# Substitutions in a nanobody designed against Gp1

The nanobody covered a surface of Gp1 formed by helices and their adjoining loops. Aromatic and aliphatic side chains made up much of this surface, alongside glutamines and several acidic residues.

Gp1 target sequence: MSAETRIDTVQLAGMLPHDPTFREWVAIFTPHIETVTEAQAAQFIRLVCEIESRAELATNQEAARRFHTILRRTFVAWRDARHRRR

Starting nanobody (VHH) sequence: EVQLVESGGGLVQAGGSLRLFCAASGFTLSSYFVAWLRQAPGKRREWVAYISRRGSALYADSVRDRFTISRDNAKNTVSLQMNSLKPEDTAIYFCAASNSSDPLSGLNVDSYTHWGQGTQVTVSS

The two are predicted to dock like this:
């Protein structure tokens, strides 16, 4: 994974919490949070990727792998499954 | 002889503070997700806070900005600092641990395999 690809990962991790569809997906895993805020979605990313800051995604290959395989791929699959019914 | 033991519970007046501790013996807590959960009389057990192995935390809405979960790997403990306590916080508080390789399933309380016996927190008005 190139340094430019890991920088793109940091940018995407910063953008996802602002996406209300992403926050809806996060809510599936957090039933005691009635409405997931952008700050809570950002913290969810850090928790799943096992990082303290998003900058770590640029320098830690294992964290970037968790972001793409556990978080992004799973979210995109869930989102696409909803759209296919329409 | 694997154990989690909670301590630090007690009676406190509304607006007060308590600090709970969760100590592990027989295993190393640093490789575990740790959660605090609570159960009020007549209610379901609910999660309160999670902390990852790296120290990232997530809180239930009812305690956000008032409670802080932290870990001390050198002491093999996790703690919950509880500030601005309200009567609604009255409950038995449990710590639990999960070493699931999938952090998404680690957010599900049903995946937790090590539990303490609980410590009572009572907040009077």
């Amino acid at each position: 994974m190139s340094a430019e690809t890991r920088i793109d990962t940091v940018q995407l991790a910063g953008m996802l919490p602002h996406d209300p569809t992403f926050r809806e997906w996060v809510a599936i895993f957090t039933p005691h949070i009635e409405t997931v805020t952008e700050a809570q979605a950002a913290q969810f990313i850090r928790l799943v990727c096992e990082i303290e800051s998003r900058a770590e995604l640029a320098t830690n290959q294992e964290a970037a792998r968790r972001f793409h395989t556990i978080l992004r791929r799973t979210f995109v699959a869930w989102r696409d499954a909803r759209h296919r019914r329409r | 002889e694997v154990q989690l033991v909670e301590s630090g519970g007690g009676l406190v007046q509304a607006g007060g503070s308590l600090r709970l501790f969760c100590a592990a013996s027989g295993f190393t807590l640093s490789s575990y997700f740790v959660a605090w959960l609570r159960q009020a009389p007549g209610k379901r057990r609910e999660w309160v806070a999670y902390i990852s192995r790296r120290g990232s935390a997530l809180y239930a809405d009812s305690v956000r900005d008032r409670f802080t979960i932290s870990r001390d790997n050198a002491k093999n403990t996790v703690s919950l600092q509880m500030n601005s306590l309200k009567p609604e916080d009255t409950a038995i508080y449990f710590c639990a641990a999960s070493n699931s390789s999938d952090p998404l399933s680690g957010l599900n309380v049903d995946s937790y395999t090590h539990w303490g016996q609980g410590t009572q927190v009572t907040v009077s008005s």

All complexes were predicted, and effects on binding were computed from their interfaces, not measured. Each mutant was built from and compared with the template, the best design up to that point. Substitutions always refer to the nanobody, and numbering runs sequentially along each chain instead of following an antibody scheme.

## 1. D102E

D102E lengthened an acidic CDR3 residue that only grazed target I70. The mutant came out behind in the prediction and was set aside. It could not be placed reliably on Gp1, and the marginal contact of the original aspartate did not explain why an extra methylene mattered.

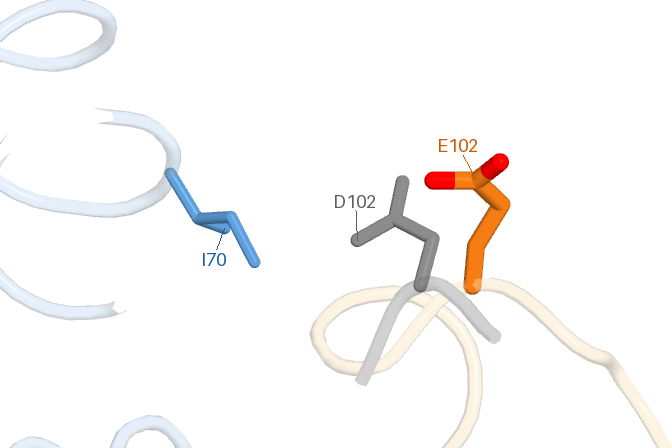
D102E near target I70, with the old side chain in gray, the new one in orange and the target residue in blue. These views use one predicted model apiece and draw its polar contacts as dashes; the discussion ignores those that don't recur across predictions.

## 2. L58V

In CDR2, L58V shortened a leucine that lay against target I33 and Q43. The substitution was predicted to be deleterious, and leucine was kept. No dependable binding arrangement emerged, possibly because valine, although still hydrophobic, lacked the reach to fill the same space.

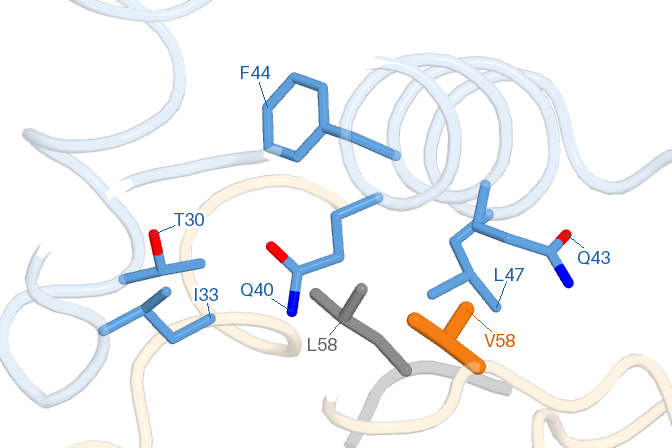
L58V with target T30, I33, Q40, Q43, F44 and L47.

## 3. L58I

L58I replaced the same leucine, next to target I33 and Q43, with its isomer. The change was predicted to be neutral, so the template stayed as it was. Isoleucine rested on target F44 and L47 instead. Elsewhere, nanobody R54 gained a salt bridge to target E52, and nanobody A60 and P103 met target H32 and E50, respectively, while nanobody D61 lost its hydrogen bond to target Q40. Since isoleucine and valine share their β-branching, size seemed to matter more here than branching.

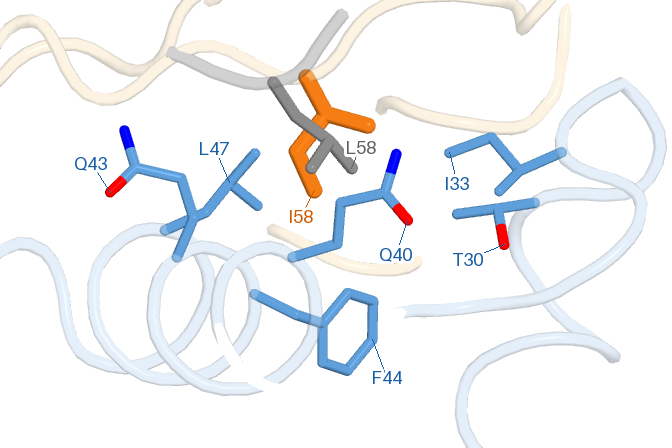
L58I with target T30, I33, Q40, Q43, F44 and L47.

## 4. L104N

L104N put an amide in place of a CDR3 leucine nestled among target W25, F29, F44 and I70. This was expected to hurt binding and was not adopted. The modelled complex was uncertain. A polar amide would probably give up water on entering this hydrophobic cluster without finding adequate hydrogen-bond partners.

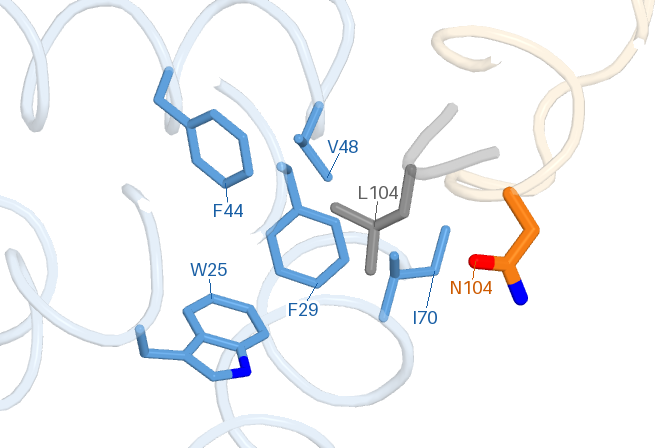
L104N, overlaid on the template's pose, with target W25, F29, F44, V48 and I70.

## 5. S52G and S56T

S52G and S56T changed two CDR2 serines together. The first had faint contact with target L47, while the second leaned on that leucine and hydrogen-bonded to the backbone of target I51. The mutant came out far ahead in the prediction and became the template.

Nanobody T56 kept the serine's interactions and also reached target Q43 and R46, whereas nanobody G52 remained peripheral. Nanobody F33 gained contact with target E50, and nanobody R54 formed a salt bridge with target E52. Against this, nanobody L58 left target I33, and nanobody D61 lost its bond to target Q40 and lay near the like-charged target E34. The added methyl may have improved packing, or glycine may have let the loop settle differently; the two effects were not separated.

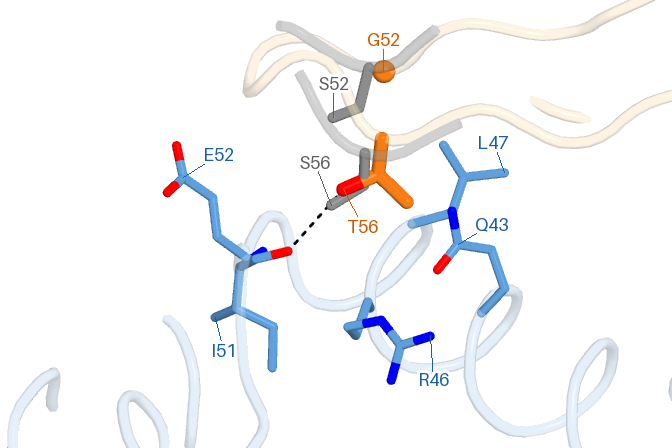
S56T and S52G with target Q43, R46, L47, I51 and E52.

## 6. I51V and A57H

I51V trimmed a CDR2 residue that just brushed target L47, and A57H enlarged one whose backbone hydrogen-bonded to target Q43. Together they were predicted to be deleterious, and neither was retained. The valine stayed marginal, while the histidine made only slight contact with target Q43, without the hydrogen bond. Loss of that bond was a plausible cause, although the valine could also have contributed.

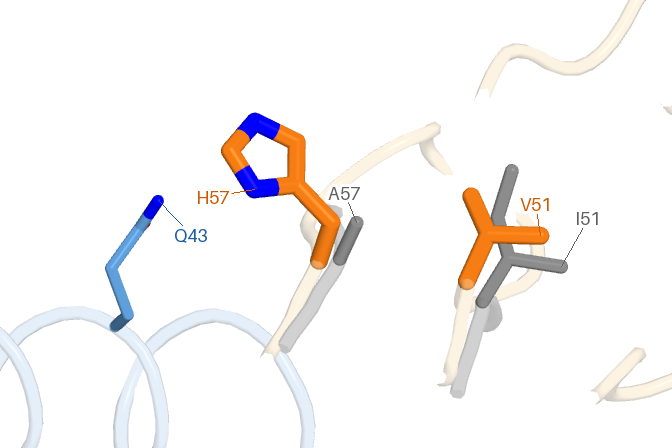
A57H and I51V with target Q43.

## 7. R54G

R54G removed a CDR2 arginine that formed salt bridges with target E52 and E56, lay along target E50 and hydrogen-bonded to its backbone. The prediction put this mutant far behind the template, which was kept. Glycine had only a glancing contact with target E52, and nanobody F33 parted from target E50. The acidic patch had apparently lost an important countercharge.

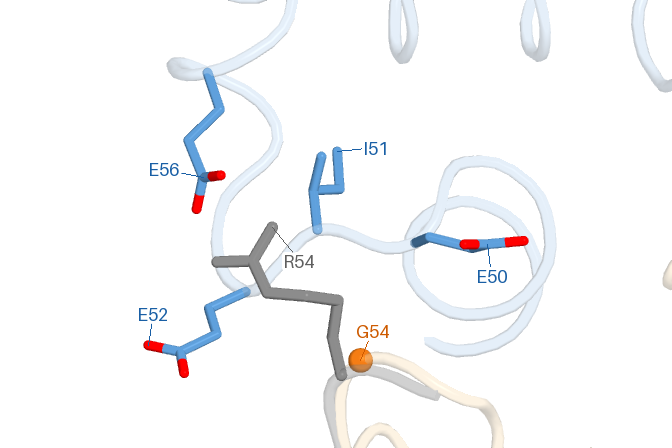
R54G with target E50, I51, E52 and E56.

## 8. F33S and L104G

F33S removed a CDR1 ring that rested on target L47 and E50, while L104G removed the CDR3 side chain contacting target W25, F29, F44, I70 and T74. The pair was expected to hurt severely and was discarded. No reliable placement was found. Lost hydrophobic packing was the likely reason, but this mutant alone could not assign it to either position.

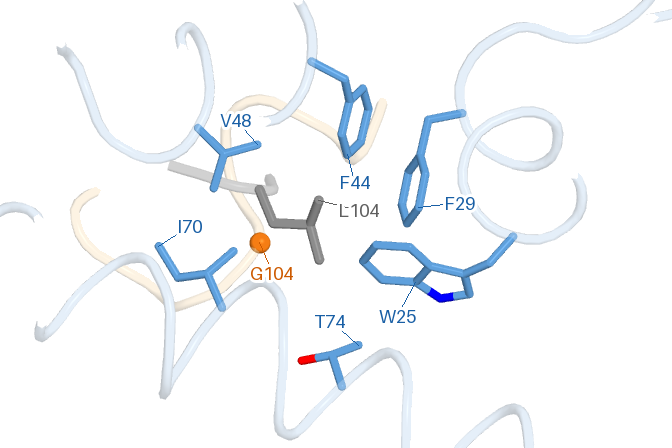
L104G with target W25, F29, F44, V48, I70 and T74.

## 9. T56Y

T56Y introduced a large ring where threonine touched target Q43, R46 and L47 and hydrogen-bonded to the backbone of target I51. It was predicted to be strongly deleterious, leaving the template unchanged. Tyrosine contacted target Q43, R46, I51 and E52 but gave up the hydrogen bond and target L47, and nanobody F33 lost target E50. The ring was probably too bulky for CDR2 to sit closely.

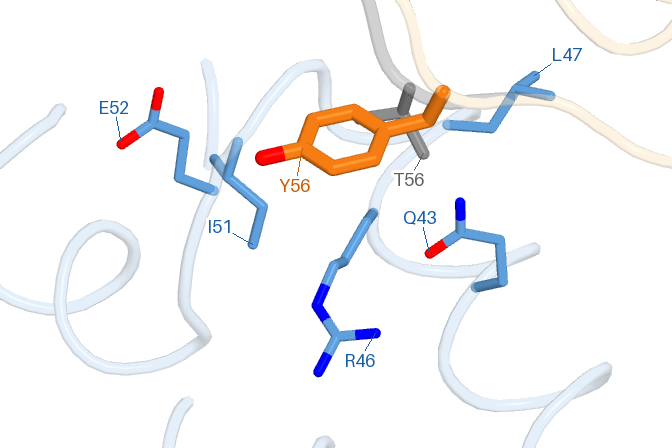
T56Y with target Q43, R46, L47, I51 and E52.

## 10. L107I

L107I moved the branch point of a CDR3 leucine lying on target F44 and L47. The mutant fell behind in the prediction and was dropped. Isoleucine preserved those contacts and added target F29, so the contacts alone did not account for the result.

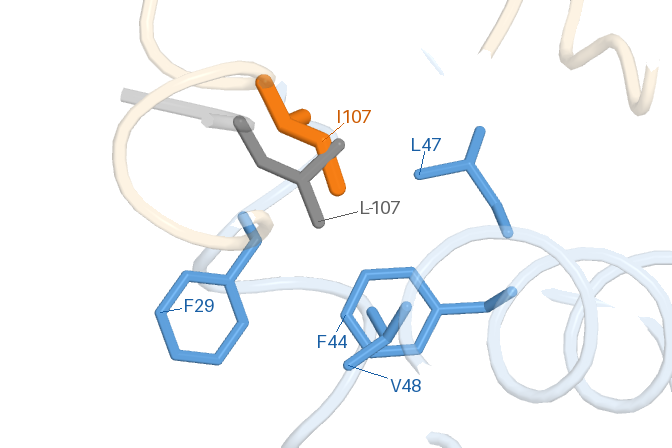
L107I with target F29, F44, L47 and V48.

## 11. R54K

R54K substituted another cation for the arginine that engaged target E50, E52 and E56. The exchange was expected to hurt, and arginine stayed. Lysine still lay against target E50 but made neither the salt bridges nor the backbone hydrogen bond, and nanobody L107 lost contact with target L47. Charge alone seemed insufficient without the reach and multiple hydrogen-bond donors of the guanidinium group.

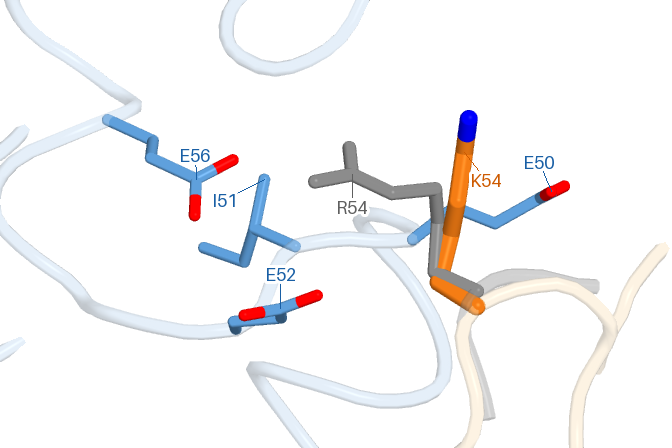
R54K with target E50, I51, E52 and E56.

## 12. F33S

F33S, now on its own, replaced the ring against target L47 and E50 with a small polar group. This mutant came out far behind in the prediction and was not carried forward. Its position on Gp1 was uncertain, suggesting that the ring helped seat the nanobody. F33S could thus have sufficed for the earlier result with L104G, leaving the separate cost of that glycine unknown.

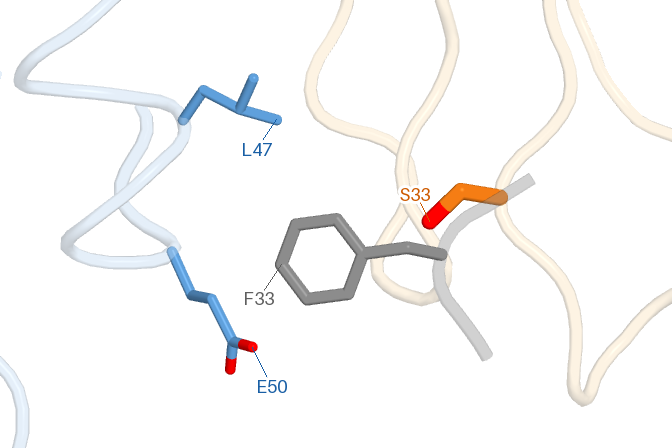
F33S with target L47 and E50.

## 13. L104F

L104F enlarged the leucine among target W25, F29, F44, I70 and T74. The substitution was predicted to be deleterious, so leucine remained. Phenylalanine held all these contacts and added target V48, but nanobody L58 lost target Q43. The larger, stiffer side chain may have fitted only at the expense of packing elsewhere.

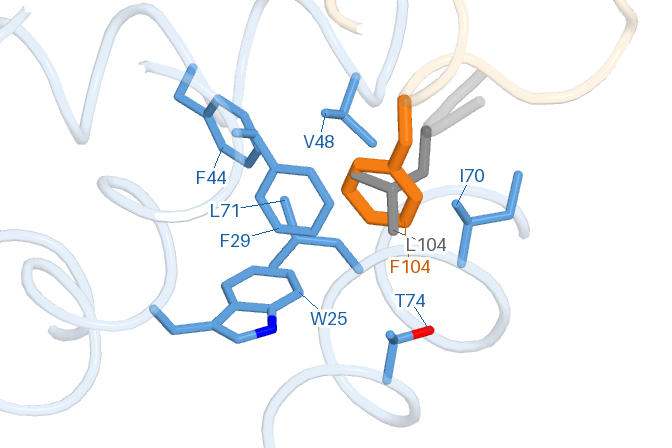
L104F with target W25, F29, F44, V48, I70, L71 and T74.

## 14. L58G

L58G deleted a side chain that, in this template, covered target Q43, F44 and L47. It was expected to hurt greatly and was rejected. The prediction gave no trustworthy complex. Taken with the valine and isoleucine mutants, this suggested a need for roughly leucine-sized hydrophobic bulk.

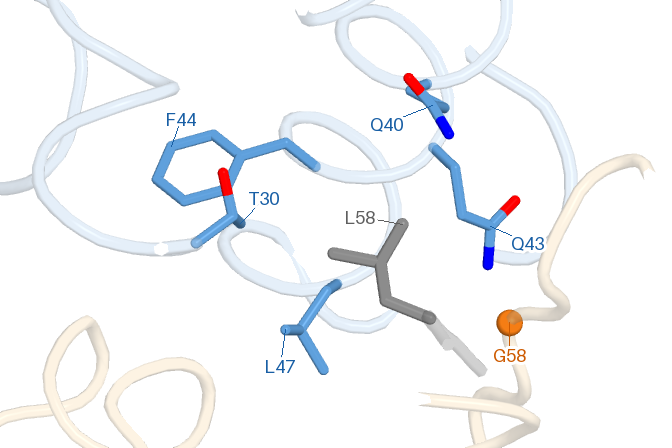
L58G with target T30, Q40, Q43, F44 and L47.

## 15. T56A

T56A shrank the threonine that contacted target Q43, R46 and L47 and hydrogen-bonded to the backbone of target I51. The change was predicted to be beneficial and joined S52G in the template.

Alanine touched target R46 and L47 without the hydrogen bond, and nanobody R54 gained packing against target I51 and E52. Nanobody E46, L58 and L104 lost contact with target H32, Q43 and W25, respectively. A small residue may have let the nearby arginine settle closer, an interpretation consistent with the tyrosine result.

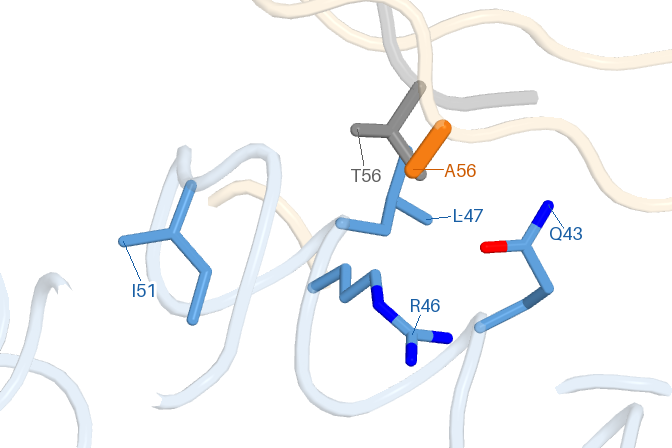
T56A with target Q43, R46, L47 and I51.

## 16. N108R

N108R added a positive charge at a CDR3 position with no persistent contact to Gp1. The mutant came out about level in the prediction, and asparagine was retained. Arginine likewise found no lasting partner, presumably because the position lay outside the interface.

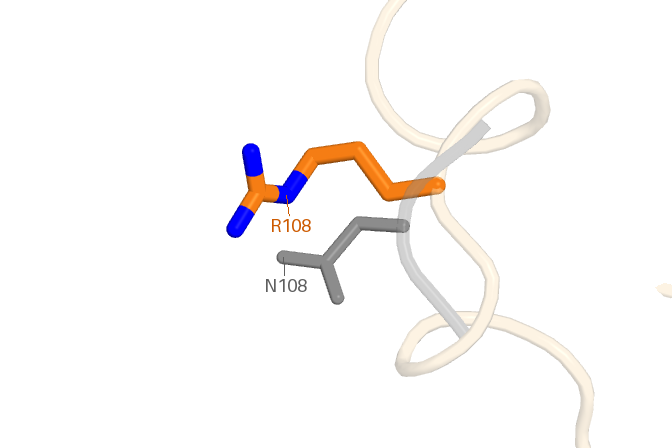
N108R, with no target residue near enough to be drawn.

## 17. L107F

L107F placed an aromatic ring where leucine, in the current template, contacted only target F29. This was expected to help, and the mutant became the template. Phenylalanine spanned target F29, T30, F44 and L47. Nanobody L58 and P103 picked up target Q43 and I70, respectively, while nanobody L104 lost target V48. The broad ring probably covered this partly aromatic surface better than leucine or isoleucine could.

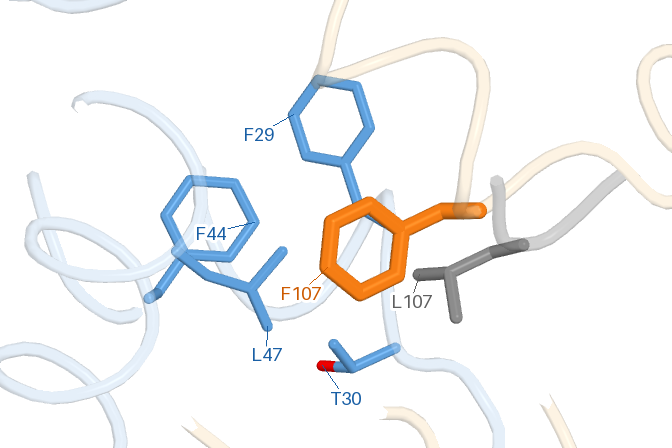
L107F with target F29, T30, F44 and L47.

## 18. R54L and N108R

R54L replaced the arginine that lay along target E50, I51 and E52, hydrogen-bonded to the first and formed salt bridges with target E52 and E56. N108R again altered the asparagine that had no stable contact. The combination was predicted to be deleterious, and the template stood. Leucine touched target E50 and I51 without the polar interactions, and nanobody R108 stayed unengaged. Because N108R alone had been neutral on the previous template, R54L was the likelier cause.

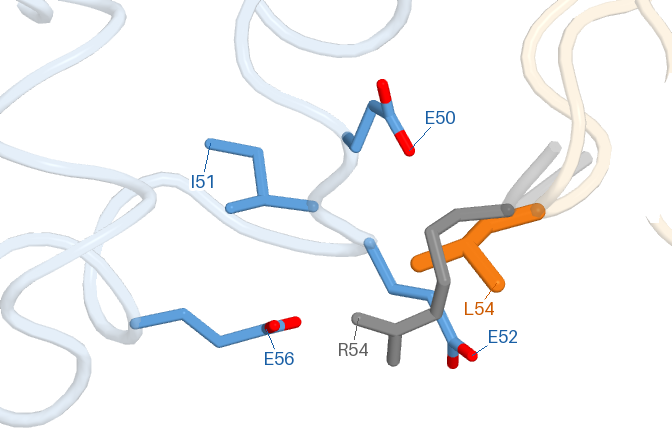
R54L with target E50, I51, E52 and E56.

## The resulting design and what Gp1 favored

The best design carried S52G, S56A and L107F and came out far ahead of the start in the prediction, with a confidently modelled interface.

Final nanobody sequence: EVQLVESGGGLVQAGGSLRLFCAASGFTLSSYFVAWLRQAPGKRREWVAYIGRRGAALYADSVRDRFTISRDNAKNTVSLQMNSLKPEDTAIYFCAASNSSDPLSGFNVDSYTHWGQGTQVTVSS

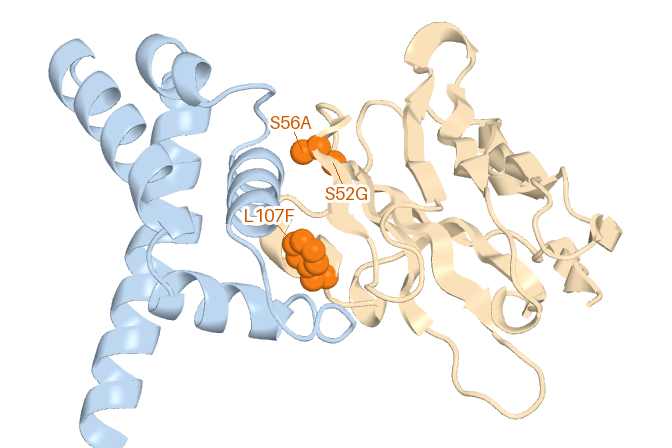
The whole final complex, with Gp1 in pale blue, the nanobody in pale orange and side chains that differ from the start as orange spheres.

The predictions favored hydrophobic side chains of particular sizes over target F29, F44, L47 and I70. On the nanobody, these were leucine or isoleucine at 58, leucine at 104 and phenylalanine at 107. Phenylalanine was also strongly preferred to serine at 33, although it was not among the final model's main contacts.

At the acidic patch of target E50, E52 and E56, the predictions favored arginine at nanobody position 54, accompanied by a salt bridge from nanobody R53 to target E50. Small residues suited the neighboring CDR2 positions: alanine at 56, alanine at 57 with its backbone bond to target Q43, and glycine at 52, though the last two positions were varied only in paired substitutions. Nanobody framework residues E46, W47, A60 and D61 covered the target loop from H32 to E34 but were never varied.

The predictions disfavored shrinking nanobody positions 33 or 58, replacing the arginine at 54 even with lysine, and introducing tyrosine at 56, glutamate at 102, asparagine or phenylalanine at 104, or isoleucine at 107. Added contacts did not by themselves improve predicted binding, which appeared to depend on each side chain's shape and chemistry fitting its own part of the surface.